# Mutating a minibinder against a TNase-like protein

The target, a TNase-like domain-containing protein from Pseudomonadota: MRDRGCILIDYDDKALSRKFRLWFPFTVCGAITIATIIASPTNVEAAERVKLSTAIEKCTASVRNTCVVDGDTLWLRGNKIRVADIDTPEISEPKCPSELALGNRATERFIALINEGPFEMQAWPGRGVDRYRRKLRVLVRNGRSLGDLLVSEGLARTWTGRREPWCDR

The starting binder, 64 residues long: QYGASFIDNDPDNDDPEYYRRLFRKTRRRYLEAREEARRNPSREMEDYLETLRGRMRYALEKMQ

The predicted pose of the binder on its target:
């Protein structure tokens, strides 16, 4: 049957390996208007707008729904978001004292930037999710990346395709 | 004692060997930093040592 139908097609699984099946005899009627699926162009998507009802804070051991992990990572409504246009120093596995100190400053500044008002999340070109299941996003306010603001203040680096060390060793 | 910074990128990871490697790596850094702190004490170094101690504690808990 065609639960696949001509194709209303079954959405739940295998949607990707989907397919069509035809048999004949009655086709006829032919005219079956093959519903051309006129896919409307998705004129979407742009950026998701974000407006928080309460000030965001750093994550605690028990709170992971909407909170900041560090200068380039946050949780938003249960989704882990990587700020994909930048890299900030690590604060959970710092390799030297200055990396920890700078990473903490970047984290505090990022929290402050988020709390200044609404912003948009734009999908990272080419890949919206990384291999750690984080959503890859650029956070934008008034046409400027919040990540670029961190870079301009010396708290982050523009992402170049690989991580660079924050310590001399 | 633990801040949110100790929560890993994958909080559902429960592979004990991952946490053993994390513990060993962190302990090595801690011992090196402690020796450096004896020569060059600073508030930054103390914060770093405390972070590494917290990270080692976390790794031990996750290995259980």
């Amino acid at each position: 049957m065609r639960d696949r139908g001509c194709i209303l097609i079954d959405y739940d699984d295998k949607a990707l390996s989907r397919k069509f099946r035809l048999w004949f005899p009655f086709t006829v009627c032919g005219a079956i208007t093959i519903a051309t699926i006129i896919a409307s162009p998705t004129n979407v998507e742009a950026a998701e707008r974000v407006k928080l009802s309460t000030a965001i804070e750093k994550c605690t051991a028990s709170v992971r729904n909407t909170c900041v992990v560090d200068g380039d990572t946050l949780w938003l409504r249960g989704n882990k978001i990587r700020v994909a246009d930048i890299d900030t120093p690590e604060i959970s596995e710092p390799k030297c004292p200055s990396e920890l100190a700078l990473g903490n400053r970047a984290t505090e500044r990022f929290i402050a930037l988020i709390n200044e008002g609404p912003f948009e999340m734009q999908a990272w070109p080419g890949r919206g999710v990384d291999r750690y299941r984080r959503k890859l996003r650029v956070l934008v306010r008034n046409g400027r990346s919040l990540g670029d603001l961190l870079v301009s203040e010396g708290l982050a680096r523009t992402w170049t395709g690989r991580r660079e060390p924050w310590c001399d060793r | 004692q633990y801040g949110a910074s100790f929560i890993d990128n994958d909080p559902d990871n429960d592979d004990p060997e991952y946490y053993r490697r994390l513990f060993r790596k962190t302990r090595r850094r801690y011992l090196e930093a402690r020796e450096e702190a004896r020569r060059n004490p600073s508030r930054e170094m103390e914060d770093y040592l405390e972070t590494l101690r917290g990270r080692m504690r976390y790794a031990l808990e996750k290995m259980q």

The site centres on the target's loop from Glu90 to Cys96 and the helix that follows, with a neighbouring patch that includes Ala61, Arg64 and Lys80. The binder meets it with an N-terminal loop and two helices. All structures and outcomes here are computed predictions, judged at the interface, and none is measured.

Each step mutates the working design, the best binder so far, and is compared with it.

## N9A

Does N9A disrupt the binder's association with the target? Yes, association is predicted to suffer.

Binder loop residue Asn9 hydrogen-bonds through its backbone to target Lys80, whereas Ala9 makes no lasting contact. The binder shifts, and its Leu22 leaves target Glu93. Alanine has the same backbone atoms, so the effect may come through the loop's shape. Asn9 stays.

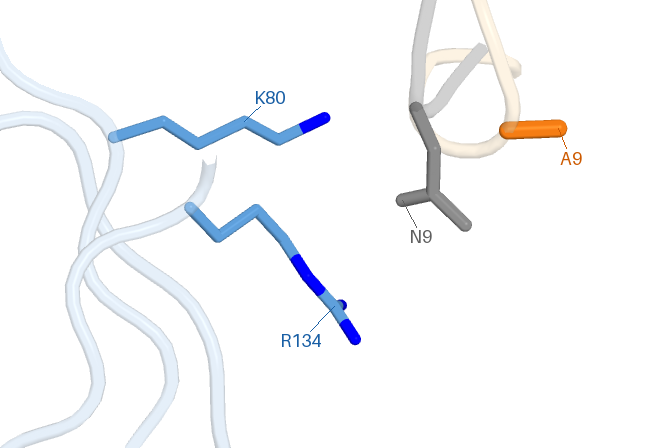
N9A near target Lys80 and Arg134, with the old side chain gray, the new one orange and target residues blue. In every panel, a dashed line is a polar contact in that particular model; the text follows the consensus of the predictions, so the two can differ.

## A4Q

Does A4Q make this binder stickier to the target? No, it is modelled as about equally sticky.

In the binder's loop, Ala4 only grazes target Lys58, and Gln4 only grazes Cys59 and Thr60. The longer polar side chain finds no firm partner, and the mutation is dropped.

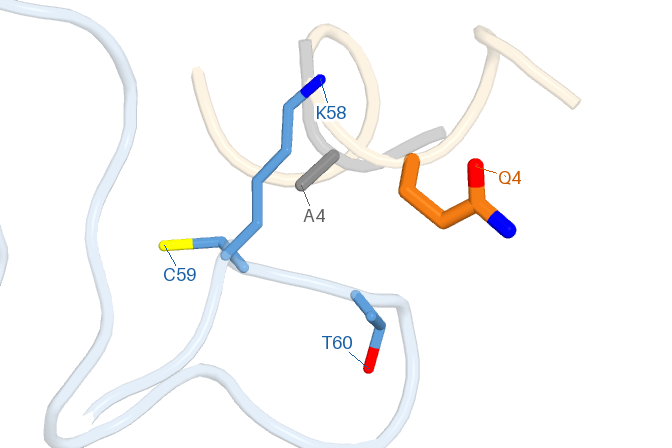
A4Q beside target Lys58, Cys59 and Thr60.

## M45R

Is binding worse or better with M45R? Neither; predicted binding is essentially unchanged.

Met45, in the binder's second helix, rests against target Pro97, and so does Arg45. Arginine's hydrocarbon stem can probably stand in for methionine here. Met45 stays.

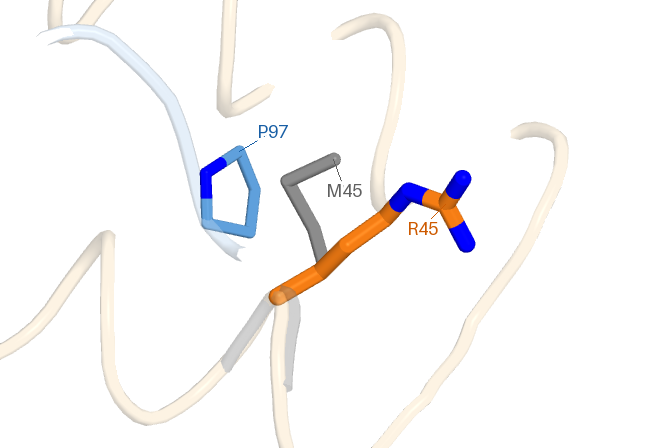
M45R beside target Pro97.

## T51H

Is T51H a favourable change for binding? Yes, it is predicted to be favourable.

Thr51, in the binder's second helix, lies against target Pro94 and Leu100. His51 keeps those contacts, reaches Ser92 and hydrogen-bonds to the backbone of Ile91 and Ser92. A ring with polar nitrogens seems to suit this mix of nonpolar surface and exposed backbone. Although the binder shifts and its Lys25 loses a salt bridge to target Glu93, T51H joins the working design.

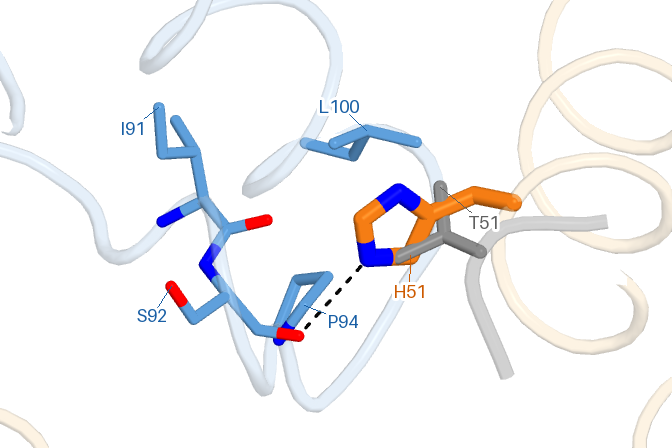
T51H with target Ile91, Ser92, Pro94 and Leu100.

## N9E and K25Y

Would N9E with K25Y strengthen the binder's grip? No, the predicted grip is far weaker.

In the working design, binder Asn9 now touches target Val69 and hydrogen-bonds to Ser92, while Lys25, in the binder's first helix, has no stable partner. The double mutant cannot be placed on the target with confidence, so its contacts cannot explain the loss, and this step cannot separate the mutations. Both are dropped.

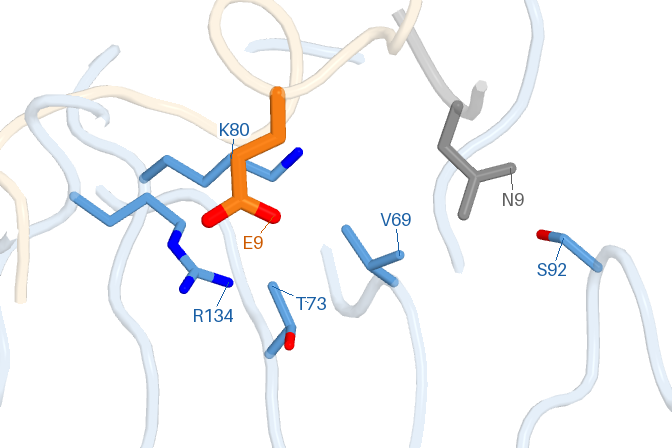
N9E, with the variant laid onto the earlier design's pose, near target Val69, Thr73, Lys80, Ser92 and Arg134.

## I7S

Does I7S disrupt association? No, computed association is about the same.

Binder loop residue Ile7 has no consistent contact, whereas Ser7 hydrogen-bonds to target Ser92. As the binder shifts, its Asp8 reaches target Val69, but its Pro11 leaves target Arg64 and its Arg55 loses a hydrogen bond to the target's Ser92 backbone. Gains and losses appear to cancel, and the working design is unchanged.

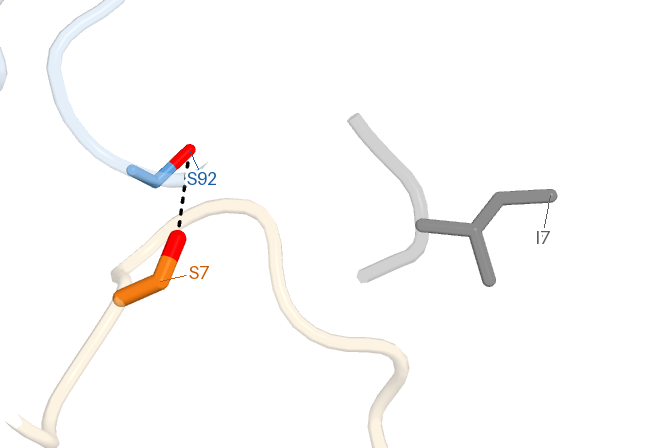
I7S beside target Ser92, with the old binder laid onto the new pose.

## N9E

Does N9E alone make the binder stickier? No, it is expected to be about equally sticky.

Binder Glu9 gives up asparagine's contacts with target Val69 and Ser92 and sits near the like-charged Glu93. In the shifted pose, binder Asp8 gains a backbone hydrogen bond to target Lys80 but approaches the acidic Asp70 and Glu90. Asn9 stays. Since N9E alone is tolerated, the earlier large loss probably needs K25Y, by itself or in combination.

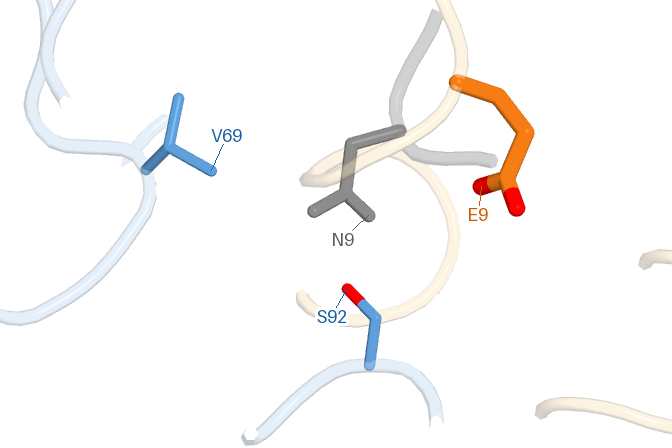
N9E with target Val69 and Ser92.

## Y48G

Is binding worse or better with Y48G? Far worse, the prediction says.

Tyr48, in the binder's second helix, covers target Pro94, Cys96, Pro97 and Leu100 and hydrogen-bonds to the Pro94 backbone. With glycine, no reliable placement emerges. Removing the side chain probably removes a central anchor, and glycine may also loosen the helix. Tyr48 stays.

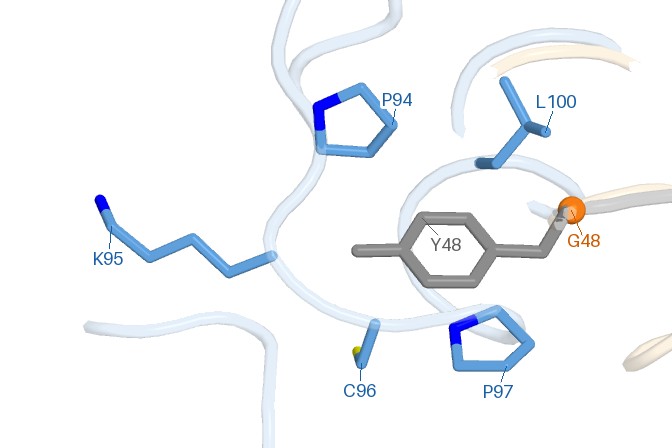
Y48G, with the variant laid onto the earlier design's pose, beside target Pro94, Lys95, Cys96, Pro97 and Leu100.

## H51N

Could you say whether H51N is favourable for binding? It is predicted to be unfavourable.

Binder Asn51 keeps histidine's hydrogen bonds to the target's Ile91 and Ser92 backbone and still touches Pro94, but no longer packs against Ser92 or Leu100. The binder shifts, and its Tyr48 and Arg55 lose hydrogen bonds to the target's backbone. Polar groups alone seem insufficient without the ring's packing. His51 stays.

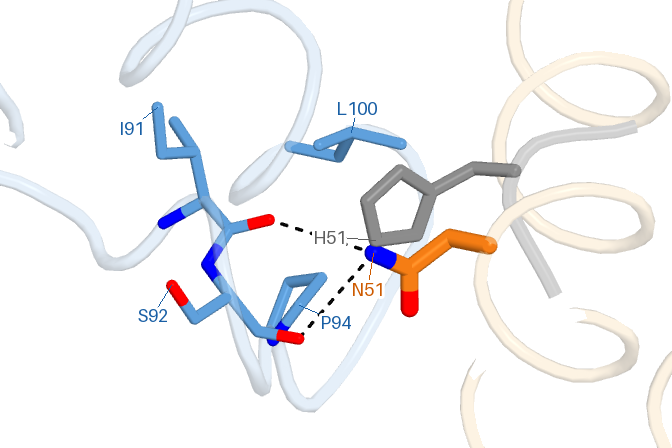
H51N with target Ile91, Ser92, Pro94 and Leu100.

## Y48W

Would Y48W strengthen the grip? No, it weakens the modelled grip.

Binder Trp48 covers the same target residues as tyrosine, without the hydrogen bond to Pro94. The binder shifts: its Lys25 regains the salt bridge to target Glu93, but its His51 loses the bond to target Ile91 and its Pro11 leaves target Arg64. The larger ring may push neighbouring contacts out of alignment. The mutation is dropped.

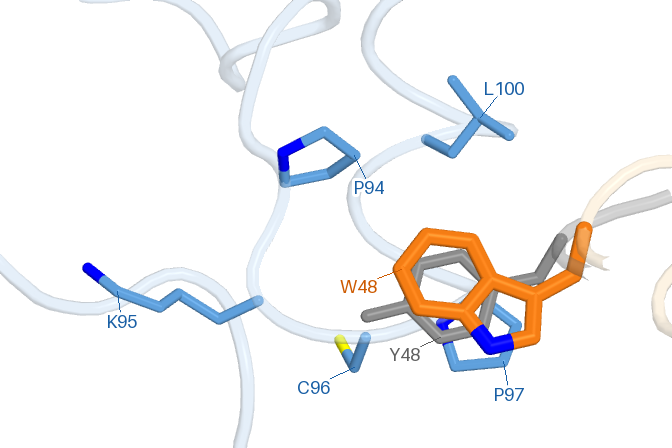
Y48W against target Pro94, Lys95, Cys96, Pro97 and Leu100.

## I7S and P11A

Do I7S and P11A together disrupt association? No, they are predicted to promote it.

In the binder's loop, Ser7 again supplies a hydrogen bond to target Ser92 that isoleucine lacks, and Ala11 touches target Arg64 as proline does. The binder shifts, and its Asp8 gains a salt bridge to target Arg64, contact with Val69 and a hydrogen bond to Trp75. Binder Arg55 loses its bond to the target's Ser92 backbone.

Removing proline's rigid ring may let the loop settle better. I7S alone is neutral, but P11A is untested alone, so the gain could require both. Both join the working design.

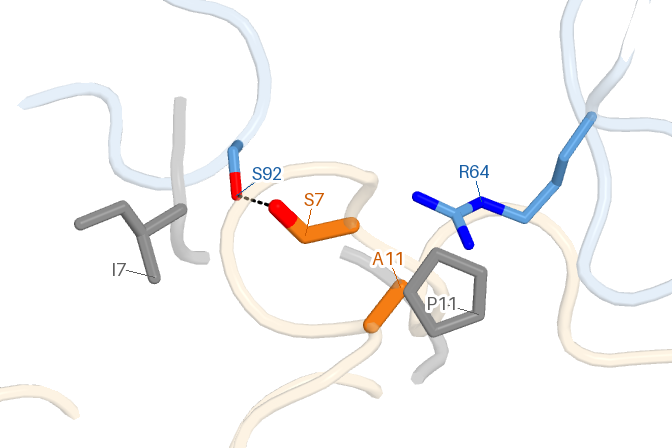
P11A and I7S with target Arg64 and Ser92.

## D8K

Does D8K make the binder stickier? No, it is predicted to be less sticky.

Binder loop residue Asp8 forms salt bridges with target Arg64 and Lys80, lies against Val69 and Trp75, and hydrogen-bonds to Trp75. Lys8 holds none of these contacts, plausibly because the basic pair repels it. Binder Phe6 also leaves target Cys59 and Thr60, and binder Ser7 loses its hydrogen bond. Asp8 stays.

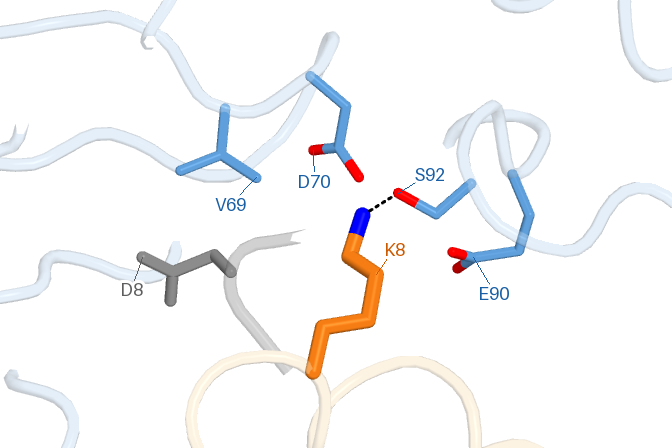
D8K near target Val69, Asp70, Glu90 and Ser92, with the old binder laid onto the new pose.

## Y48F

Is binding worse or better with Y48F? Neither; computed binding is much the same.

Binder Tyr48 now hydrogen-bonds to the target's backbone from Pro94 to Cys96. Phe48 loses those bonds but keeps all the packing, while binder Arg29 picks up a bond to the target's Pro94 backbone. Alongside the glycine and tryptophan results, this suggests that ring size and fit matter more than the hydroxyl. The working design keeps Tyr48.

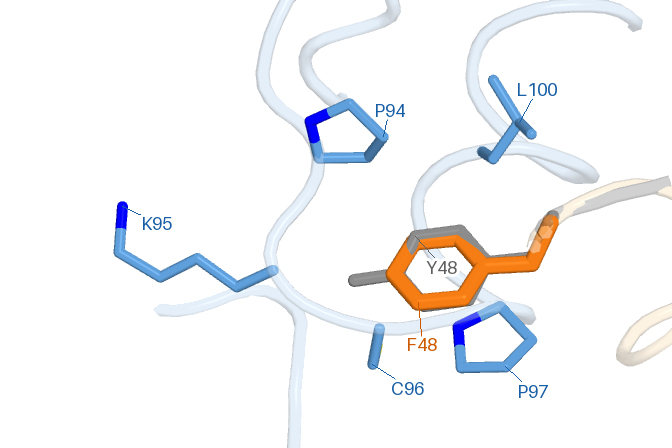
Y48F against target Pro94, Lys95, Cys96, Pro97 and Leu100.

## N9D and E44D

Are N9D and E44D together favourable for binding? They are predicted to be neutral.

Binder Asn9 now only brushes the target. Asp9 forms a salt bridge with target Lys80 but sits near the like-charged Glu90. In the binder's second helix, Glu44 rests on target Ala101, which the shorter Asp44 scarcely reaches. These effects may offset one another, and neither mutation is kept.

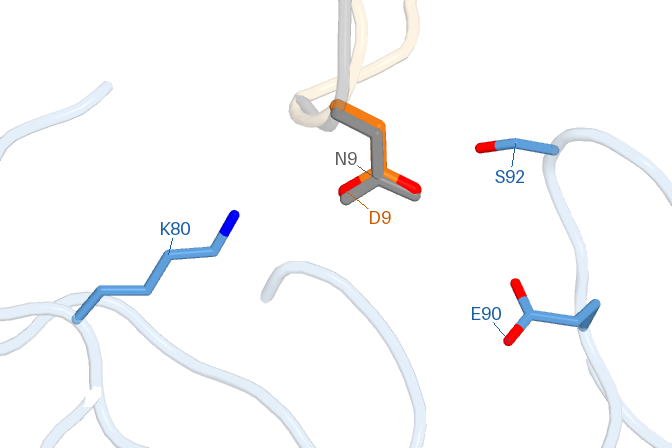
N9D with target Lys80, Glu90 and Ser92.

## D8N and R55M

Would D8N with R55M strengthen the grip? No, the predicted grip is much weaker.

Uncharged binder Asn8 loses aspartate's contacts and merely grazes target Lys80. In the binder's second helix, Met55 touches target Ser92 and Glu93 but cannot form arginine's salt bridge to Glu93. The binder shifts, and its Phe6 leaves target Cys59, Thr60 and Ala61. Lost charge pairing is a likely cause, though each mutation's share is unknown. Both are dropped.

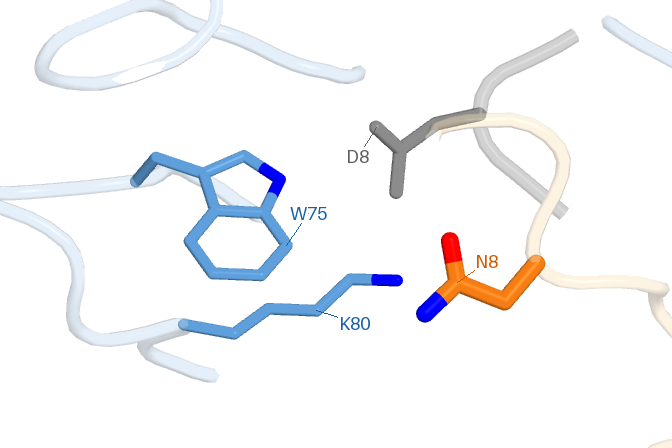
D8N near target Trp75 and Lys80, with the old binder laid onto the new pose.

## R24E and H51T

Do R24E and H51T disrupt association? Yes, the predicted disruption is severe.

Position 24, in the binder's first helix, has no lasting target contact with either side chain. Binder Thr51 still touches target Pro94 and Leu100 but loses histidine's hold on Ile91 and Ser92, and the binder's Ser7, Asp8 and Ala11 also lose contacts. This fits the earlier benefit of T51H, although R24E could contribute indirectly. Neither is kept.

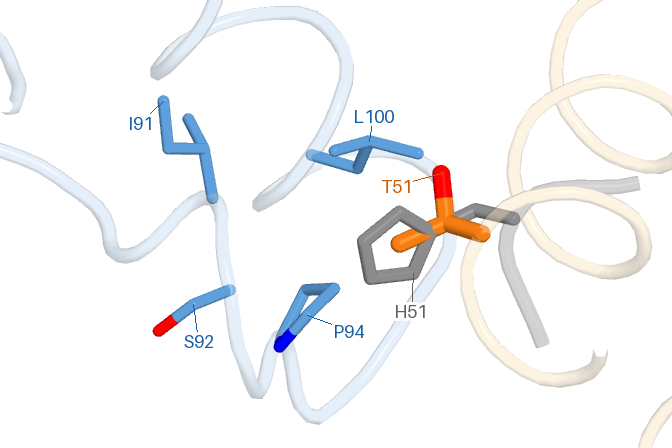
H51T with target Ile91, Ser92, Pro94 and Leu100.

## Y48M and R55N

Do Y48M and R55N make the binder stickier? No, it is modelled as far less sticky.

Binder Met48 keeps most of tyrosine's packing but loses target Lys95 and the backbone hydrogen bonds. Binder Asn55 trades the salt bridge with target Glu93 for bonds to the Ile91 and Ser92 backbone. The binder adopts a different pose, perhaps because a flexible side chain and a shorter, uncharged one position the helix less well. Their effects cannot be separated, and both are dropped.

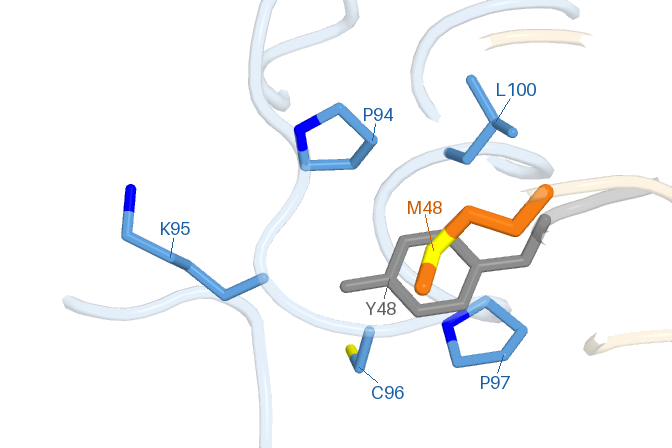
Y48M against target Pro94, Lys95, Cys96, Pro97 and Leu100.

## D8P

Is binding worse or better with D8P? Worse, according to the prediction.

Binder Pro8 loses aspartate's contacts with target Arg64, Val69, Trp75 and Lys80 and only skims Tyr132. The binder shifts, and its Phe6 and Ala11 lose packing. Proline lacks the negative charge and may also distort the loop. Asp8 stays.

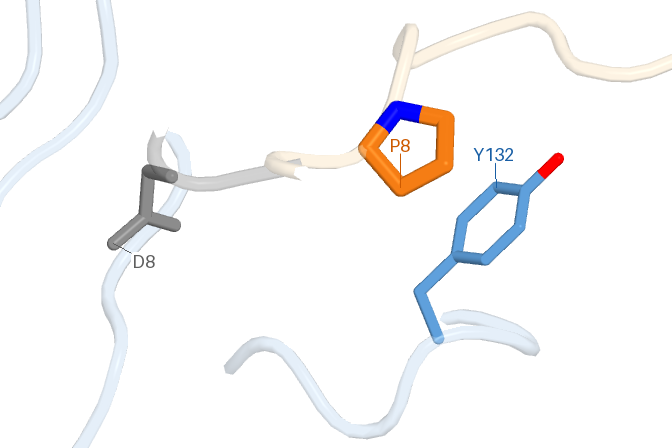
D8P near target Tyr132, with the old binder laid onto the new pose.

## The resulting design

The best design overall carries I7S, P11A and T51H: QYGASFSDNDADNDDPEYYRRLFRKTRRRYLEAREEARRNPSREMEDYLEHLRGRMRYALEKMQ

It is predicted to bind far better than the starting binder, with a confidently modelled interface.

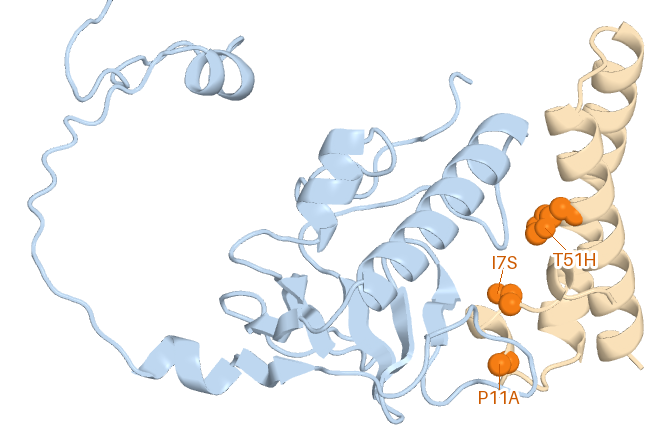
The whole final complex, with the target pale blue, the binder pale orange and the side chains that differ from the start as orange spheres.

## What this target wants from a binder

On the binder's second helix, the predictions favour tyrosine or phenylalanine at position 48, covering target Pro94 to Pro97 and Leu100. At 51 they favour histidine, which combines packing with hydrogen bonds to the target's Ile91 and Ser92 backbone. Binder Arg55 pairs with target Glu93 and looks worth keeping, though it is only ever replaced alongside another mutation.

In the binder's loop, they favour Asp8 between target Arg64 and Lys80, with Ser7 and Ala11 taken together. Binder Phe6, lying over target Cys59 to Ala61, and Asp12, paired with target Arg64, also contribute contacts but are untested. Binder positions 4 and 45 tolerate the mutations tried, and position 9 accepts an acid.

The predictions disfavour glycine or tryptophan at binder position 48, asparagine or threonine at 51, lysine or proline at 8 and, in the starting design, alanine at 9. They also caution against K25Y, though it is tested only with N9E.